Student: A phenylalanine offers its aromatic ring at this site on pin4, a peptidyl-prolyl cis-trans isomerase from leotiomyceta fungi. The binder is a nanobody, numbered sequentially rather than by an antibody scheme.

The target is: MGKDKKASGSGSGSKGGKDAGNKDAGKDAGKASKGAQSINVRHILCEKHGKKEEALAKIRDGADFGAVAREYSEDKARTGGSLGWKQKGTLDPEFEKVAFALETSSTSSPKIGEVKTQFGYHIIMVEGKK

The starting nanobody is: EVQLVESGGGVVQPGGSLRLSCAASGFTLSSYSMYWYRQAAGIERELIASIRDDGTIDYVDSVKGRFTISRDNSENTMYLQMNSLRAEDTGLYYCASTNPDGDESAIAIDYWGQGTLVTVSS

Structure prediction before any mutation:
């Protein structure tokens, strides 16, 4: 039981993460356990390929993902690219497919994926899954 | 509570027209970016048209010149007028919006309707 309450948003419509629970195994693909329903995700969006490549090079050189996002991203730059916790089904489908496949990581040592959408070039990382 | 409800789908012959509606409740539609997506069987949903809070409208190339997005703020409703329909326009059409309670992002689509089916067949 143990249901905590979220900050009273009342139960109206918001998706509260159903029993996604445990998250220790990130590699267990063939098992009949549940997959993640939500991710805590960041991205760097650049309209131009060259700008995305500059951002990527800085990440490969060891810069913090959030700091690179603040400098380079054309979306959510002020929050280091953070989109926060997002439930499956609530992101652009091409972006979401890449993001949900990533392993969790930290901004100081990010594990990243890339995708191009109609909005431009994205570099993506995931900080949490539930 | 935020809800989006689509209507207006149906069966039409190639070359025909339909107008879809997306009625919004729980927020003021014109204050947020709104989107039309469609999903054909076996394919991921694709964005087809958008209207931003400032009124800027964009379409993907495959619908330009045939589809027109609009909104009626007094009815809190967005529309998609679809003309010159083709078999490849068949699919489930969704309206969607960014999070009314948070910062917008072009890829963070927090609210979706349940869809209205459009079938174009001869």

How do they meet?

Tutor: Every structure and binding effect here is inferred by computation, not observed. That ring is target Phe119, and the binder's CDR3 loop rests against it through Ala106 and Ile107. The loop also forms backbone hydrogen bonds with target Thr90 and Asp92. Each variant mutates the parent, meaning the best nanobody so far.

Student: What does serine 105 to glutamate do in CDR3?

Tutor: The predicted effect is negative. Binder Ser105 hydrogen-bonds to target Asp75, so glutamate probably brings two negative charges together. The variant has no reliable pose to confirm that.

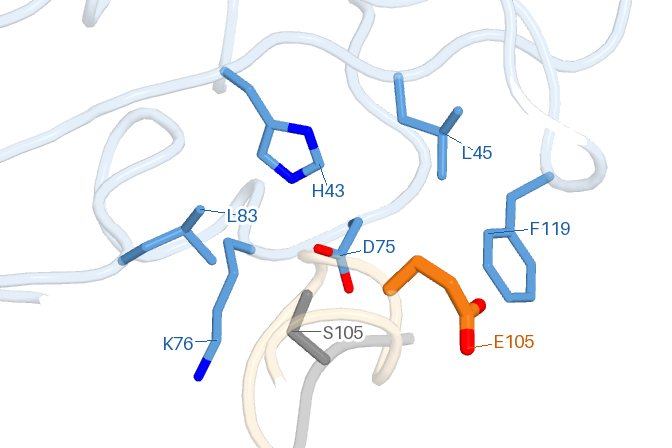
Serine 105 to glutamate is overlaid on the parent's pose near target Asp75 and Lys76, with the old side chain gray, the new one orange and target residues blue. In every panel, a dashed line is a polar contact in that particular model; a bond that most other predictions lack is treated as absent in the text.

Student: And tyrosine 32 to phenylalanine, in CDR1?

Tutor: That variant is predicted to bind worse. Binder Tyr32 has no stable target contact, and without its hydroxyl the nanobody cannot be placed confidently. The contacts leave this unexplained.

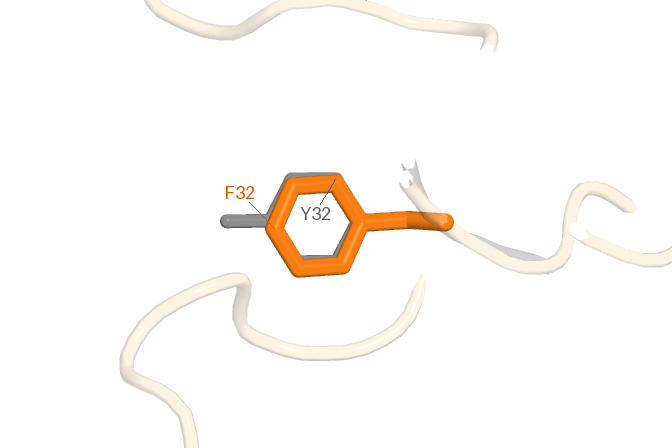
Tyrosine 32 to phenylalanine is overlaid on the parent's pose, with no target residue close enough to draw.

Student: What about serine 105 to tyrosine with alanine 108 to tyrosine?

Tutor: Together they have a negative predicted effect. In the parent, Ser105 bonds to target Asp75, while Ala108 grazes target Lys86, Thr90 and Leu91. Two large rings may crowd the loop, but their positions are uncertain.

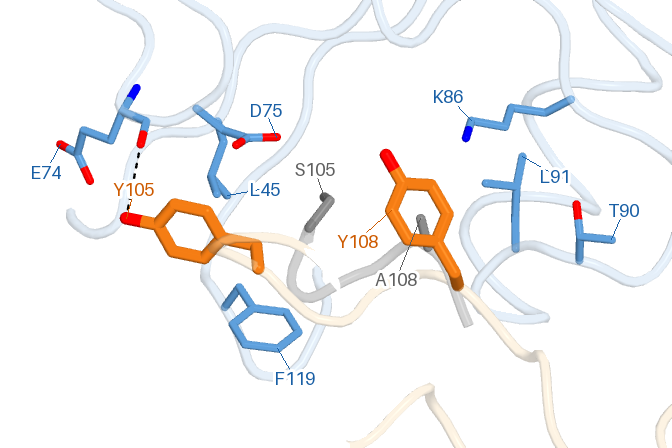
Serine 105 to tyrosine and alanine 108 to tyrosine appear with target Asp75, Lys86, Thr90 and Leu91.

Student: Suppose CDR3 takes aspartate 103 to serine, glutamate 104 to arginine, isoleucine 107 to leucine and alanine 108 to valine.

Tutor: It is predicted to bind worse, with no dependable pose. Binder Asp103 forms a salt bridge with target Lys76, and binder Glu104 lies nearby. Removing both acids and adding arginine may disfavor that lysine, though the two hydrophobic mutations could also contribute.

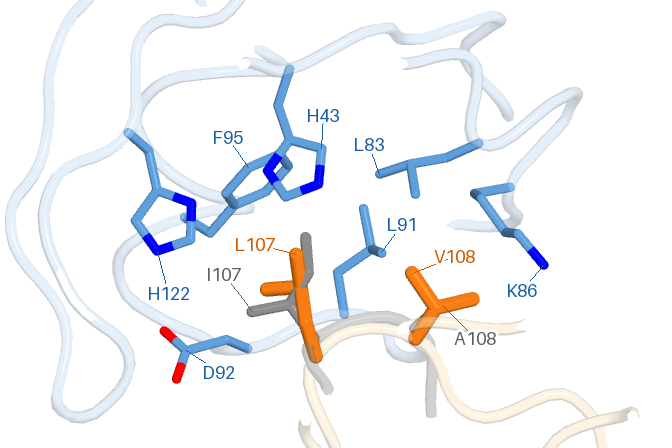
Isoleucine 107 to leucine and alanine 108 to valine appear with target His43, Leu91 and Phe95.

Student: How about alanine 106 to proline, isoleucine 107 to valine, alanine 108 to proline and isoleucine 109 to leucine?

Tutor: The predicted effect is positive, and this becomes the parent. Binder Pro106 keeps the contact with target Phe119 and adds Asp75. Binder Val107 trades packing against target His43, Asp92 and Phe119 for Leu83 and Leu91, retaining Phe95. Binder Pro108 settles against target Leu91, and binder Leu109 against target Thr90, Leu91 and Asp92. Both backbone-to-backbone bonds survive.

As the pose shifts, binder Ser33 bonds to target Gln118, and binder Tyr35 engages target Asp92 and Pro93. Binder Asp110 and Trp112 lose their links to target Lys86 and Gly89. The prolines may stiffen the loop in a suitable shape, but no single mutation can take the credit.

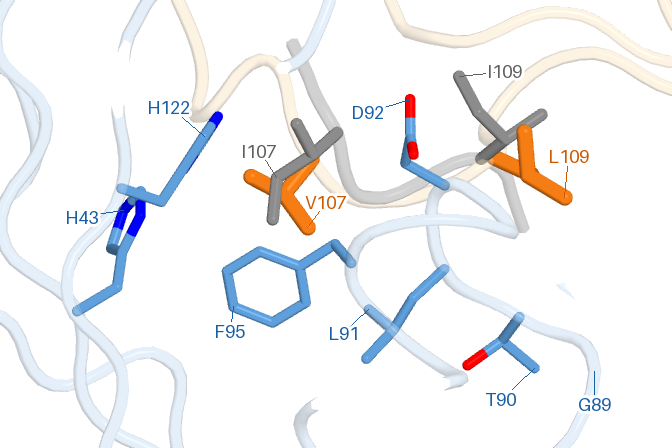
Isoleucine 107 to valine and isoleucine 109 to leucine appear with target Thr90, Leu91, Asp92 and Phe95.

Student: What follows from aspartate 110 to glutamate, also in CDR3?

Tutor: The variant is predicted to bind far worse. Binder Asp110 has no consistent partner in this parent, yet one extra methylene leaves no credible pose. The contacts do not say why.

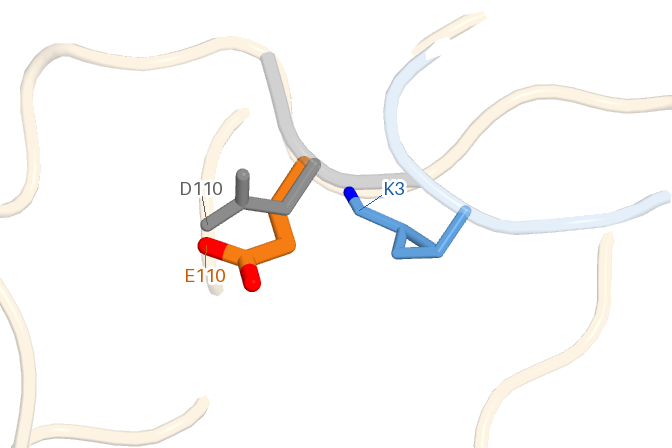
Aspartate 110 to glutamate is overlaid on the parent's pose near target Lys3.

Student: And tyrosine 35 to valine, aspartate 53 to glutamate, serine 105 to tyrosine and leucine 109 to phenylalanine, spanning all three CDRs?

Tutor: The predicted effect is strongly negative, and the placement is unresolved. Valine cannot reproduce binder Tyr35's hydrogen bond to target Asp92. The new rings may disturb contacts with target Asp75 and Thr90, while binder Asp53 only brushes target Gln118. Their contributions cannot be separated.

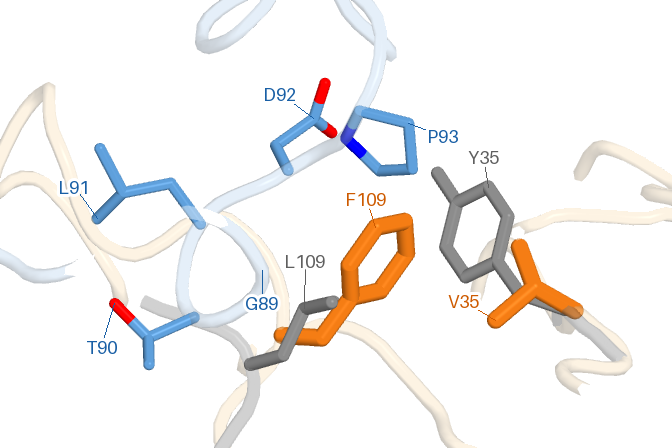
Leucine 109 to phenylalanine and tyrosine 35 to valine are overlaid on the parent's pose near target Thr90, Asp92 and Pro93.

Student: What if tyrosine 32 to phenylalanine comes with threonine 98 to proline, in CDR3?

Tutor: This variant is predicted to bind better, so both mutations carry forward. Binder Thr98 bonds to target Gln118 and touches Phe119, while binder Tyr32 skims that glutamine. Neither replacement holds a steady contact in the shifted pose, and binder Leu109 loses target Asp92, so contacts do not explain the gain. Proline may help shape the loop, although the phenylalanine's earlier setback involves a different parent and cannot settle that.

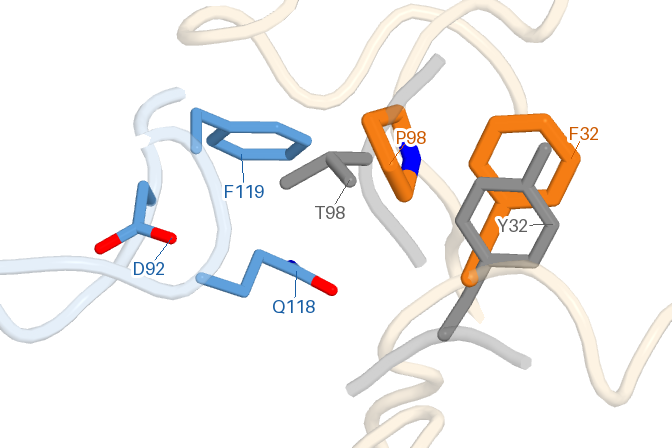
Threonine 98 to proline and tyrosine 32 to phenylalanine appear with target Asp92, Gln118 and Phe119.

Student: How does serine 105 to aspartate fare?

Tutor: It is predicted to bind much worse. Binder Ser105 bonds to target Asp75 and leans on Lys76. Aspartate gains a salt bridge to that lysine but sits close to target Asp75, and repulsion plausibly outweighs the gain. The pose also moves: binder Val107 loses target Leu83, while binder Leu109 regains target Asp92.

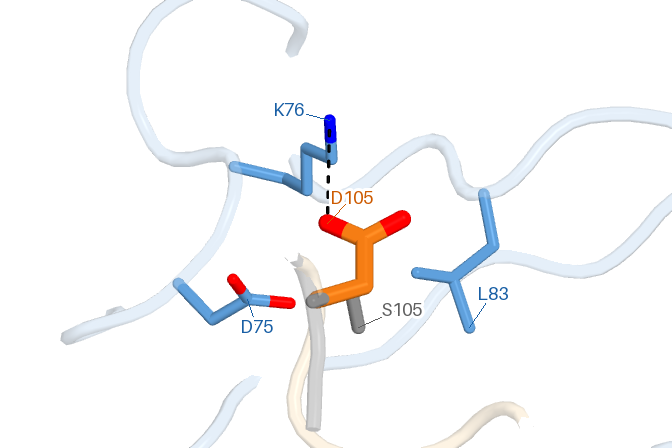
Serine 105 to aspartate appears near target Asp75, Lys76 and Leu83, with the parent overlaid on the new pose.

Student: What about proline 106 to valine with leucine 109 to tryptophan?

Tutor: The predicted effect is negative. The nanobody docks differently, with its residue 106 leaving target Phe119 for packing and a backbone hydrogen bond with Asp75. Binder Trp109 lacks the backbone bond to target Thr90 and covers target Leu83, Leu91 and Phe95. The parent's Val107 occupies that patch, so the bulky indole may be displacing it.

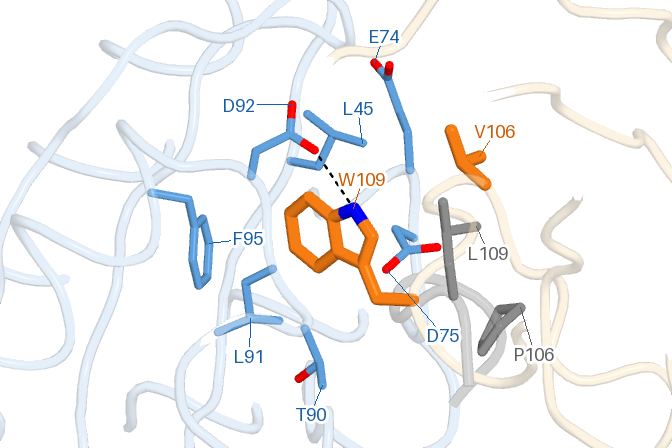
Leucine 109 to tryptophan and proline 106 to valine appear near target Asp75, Leu91 and Phe95, with the parent overlaid on the new pose.

Student: And tyrosine 35 to leucine with valine 107 to alanine?

Tutor: That pair is predicted to bind far worse, and no convincing pose emerges. Leucine has no hydroxyl for target Asp92, and alanine would cover less of target Leu83, Leu91 and Phe95. Either loss could matter.

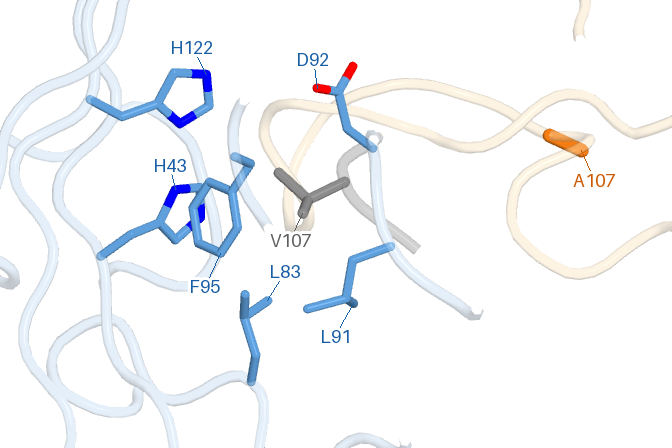
Valine 107 to alanine is overlaid on the parent's pose near target Leu83, Leu91 and Phe95.

Student: What does tyrosine 35 to lysine do alone?

Tutor: Its predicted effect is strongly negative. Lysine could in principle pair with target Asp92, but no trustworthy pose supports that. A flexible charged chain seems a poor substitute for a ring that lies against target Pro93 while presenting a hydroxyl to the aspartate.

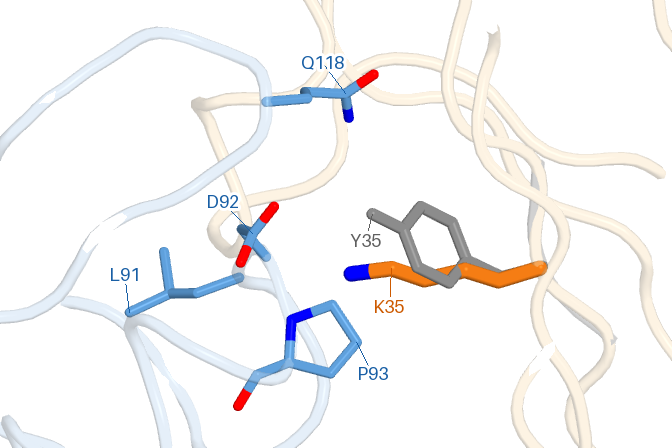
Tyrosine 35 to lysine is overlaid on the parent's pose near target Asp92 and Pro93.

Student: Consider phenylalanine 32 to isoleucine with valine 107 to threonine.

Tutor: The variant is predicted to bind much worse, and its placement is uncertain. Threonine resembles valine in shape but would bring a hydroxyl against hydrophobic target Leu83, Leu91 and Phe95. Binder Phe32 has no lasting contact, though replacing it might matter indirectly.

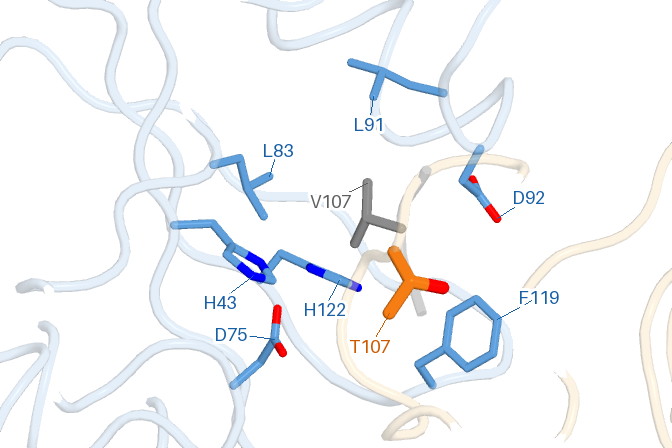
Valine 107 to threonine is overlaid on the parent's pose near target Leu83, Leu91 and Asp92.

Student: And isoleucine 57 to threonine, in CDR2?

Tutor: The predicted effect is positive, making this the parent. The pose shifts, but neither side chain holds a steady target contact, so there is no direct explanation.

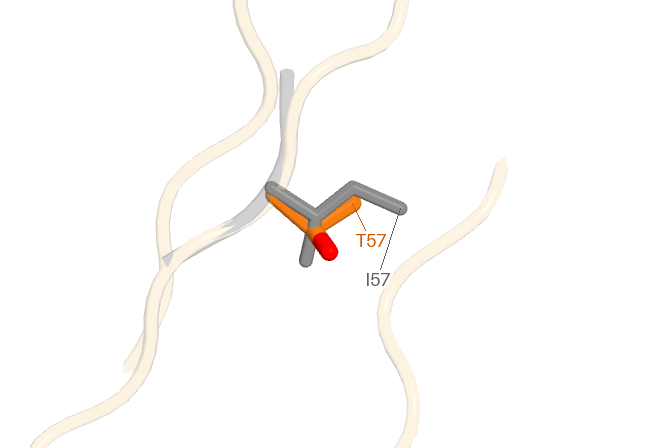
Isoleucine 57 to threonine appears with the parent overlaid on the new pose and no target residue close enough to draw.

Student: What about threonine 28 to valine, serine 31 to threonine, tyrosine 35 to phenylalanine and leucine 109 to phenylalanine?

Tutor: Their combined predicted effect is strongly negative, with no reliable pose. Binder Thr28 and Ser31, in CDR1, lack regular partners. Phenylalanine at binder position 35 removes the hydroxyl that bonds to target Asp92, and at 109 it may crowd target Thr90 and Leu91. Neither explanation is isolated here.

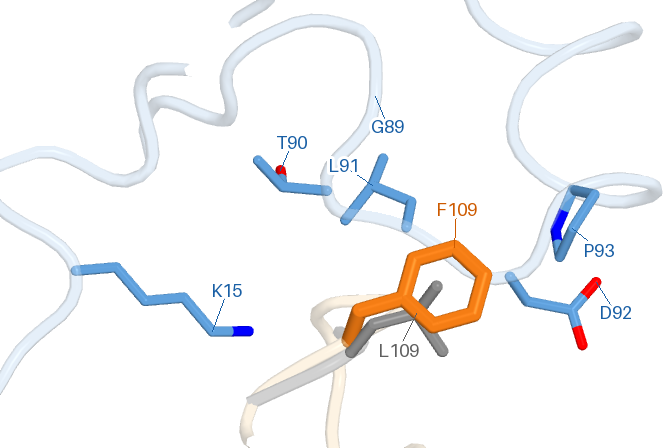
Leucine 109 to phenylalanine is overlaid on the parent's pose near target Thr90, Leu91 and Asp92.

Student: Which design comes out best?

Tutor: The one carrying Phe32, Thr57, Pro98, Pro106, Val107, Pro108 and Leu109. It is predicted to bind far better than the start, with moderate confidence in its interface.

Its sequence is: EVQLVESGGGVVQPGGSLRLSCAASGFTLSSFSMYWYRQAAGIERELIASIRDDGTTDYVDSVKGRFTISRDNSENTMYLQMNSLRAEDTGLYYCASPNPDGDESPVPLDYWGQGTLVTVSS

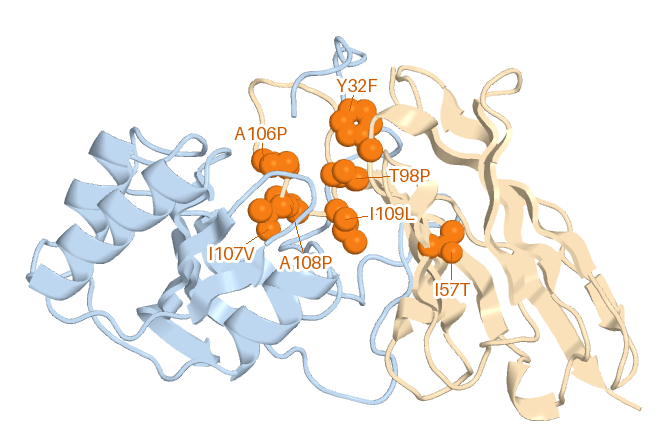
The whole final complex shows the target in pale blue and the binder in pale orange, with side chains that differ from the start as orange spheres.

Student: So what does this target want from a binder?

Tutor: The predictions favor a CDR3 whose backbone pairs with target Asp92 and Thr90 through binder Val107 and Leu109. Aliphatic side chains suit this stretch: binder Val107 covers target Leu83, Leu91 and Phe95, binder Pro108 meets target Leu91, and binder Pro106 meets target Phe119, as does binder Pro98 in the final model.

Around that core, they favor a small neutral hydroxyl at binder 105 for target Asp75, and tyrosine at binder 35 for target Asp92 and Pro93. Binder Ser33 bonds to target Gln118, binder Leu47 touches target Pro93, and binder Arg52 pairs with target Glu94.

In the binder, they disfavor acids at 105, glutamate at 110 and replacing Tyr35. Aromatic rings at 105, 108 or 109, and a smaller or polar residue at 107, also look unfavorable, though that evidence comes only from combined mutations.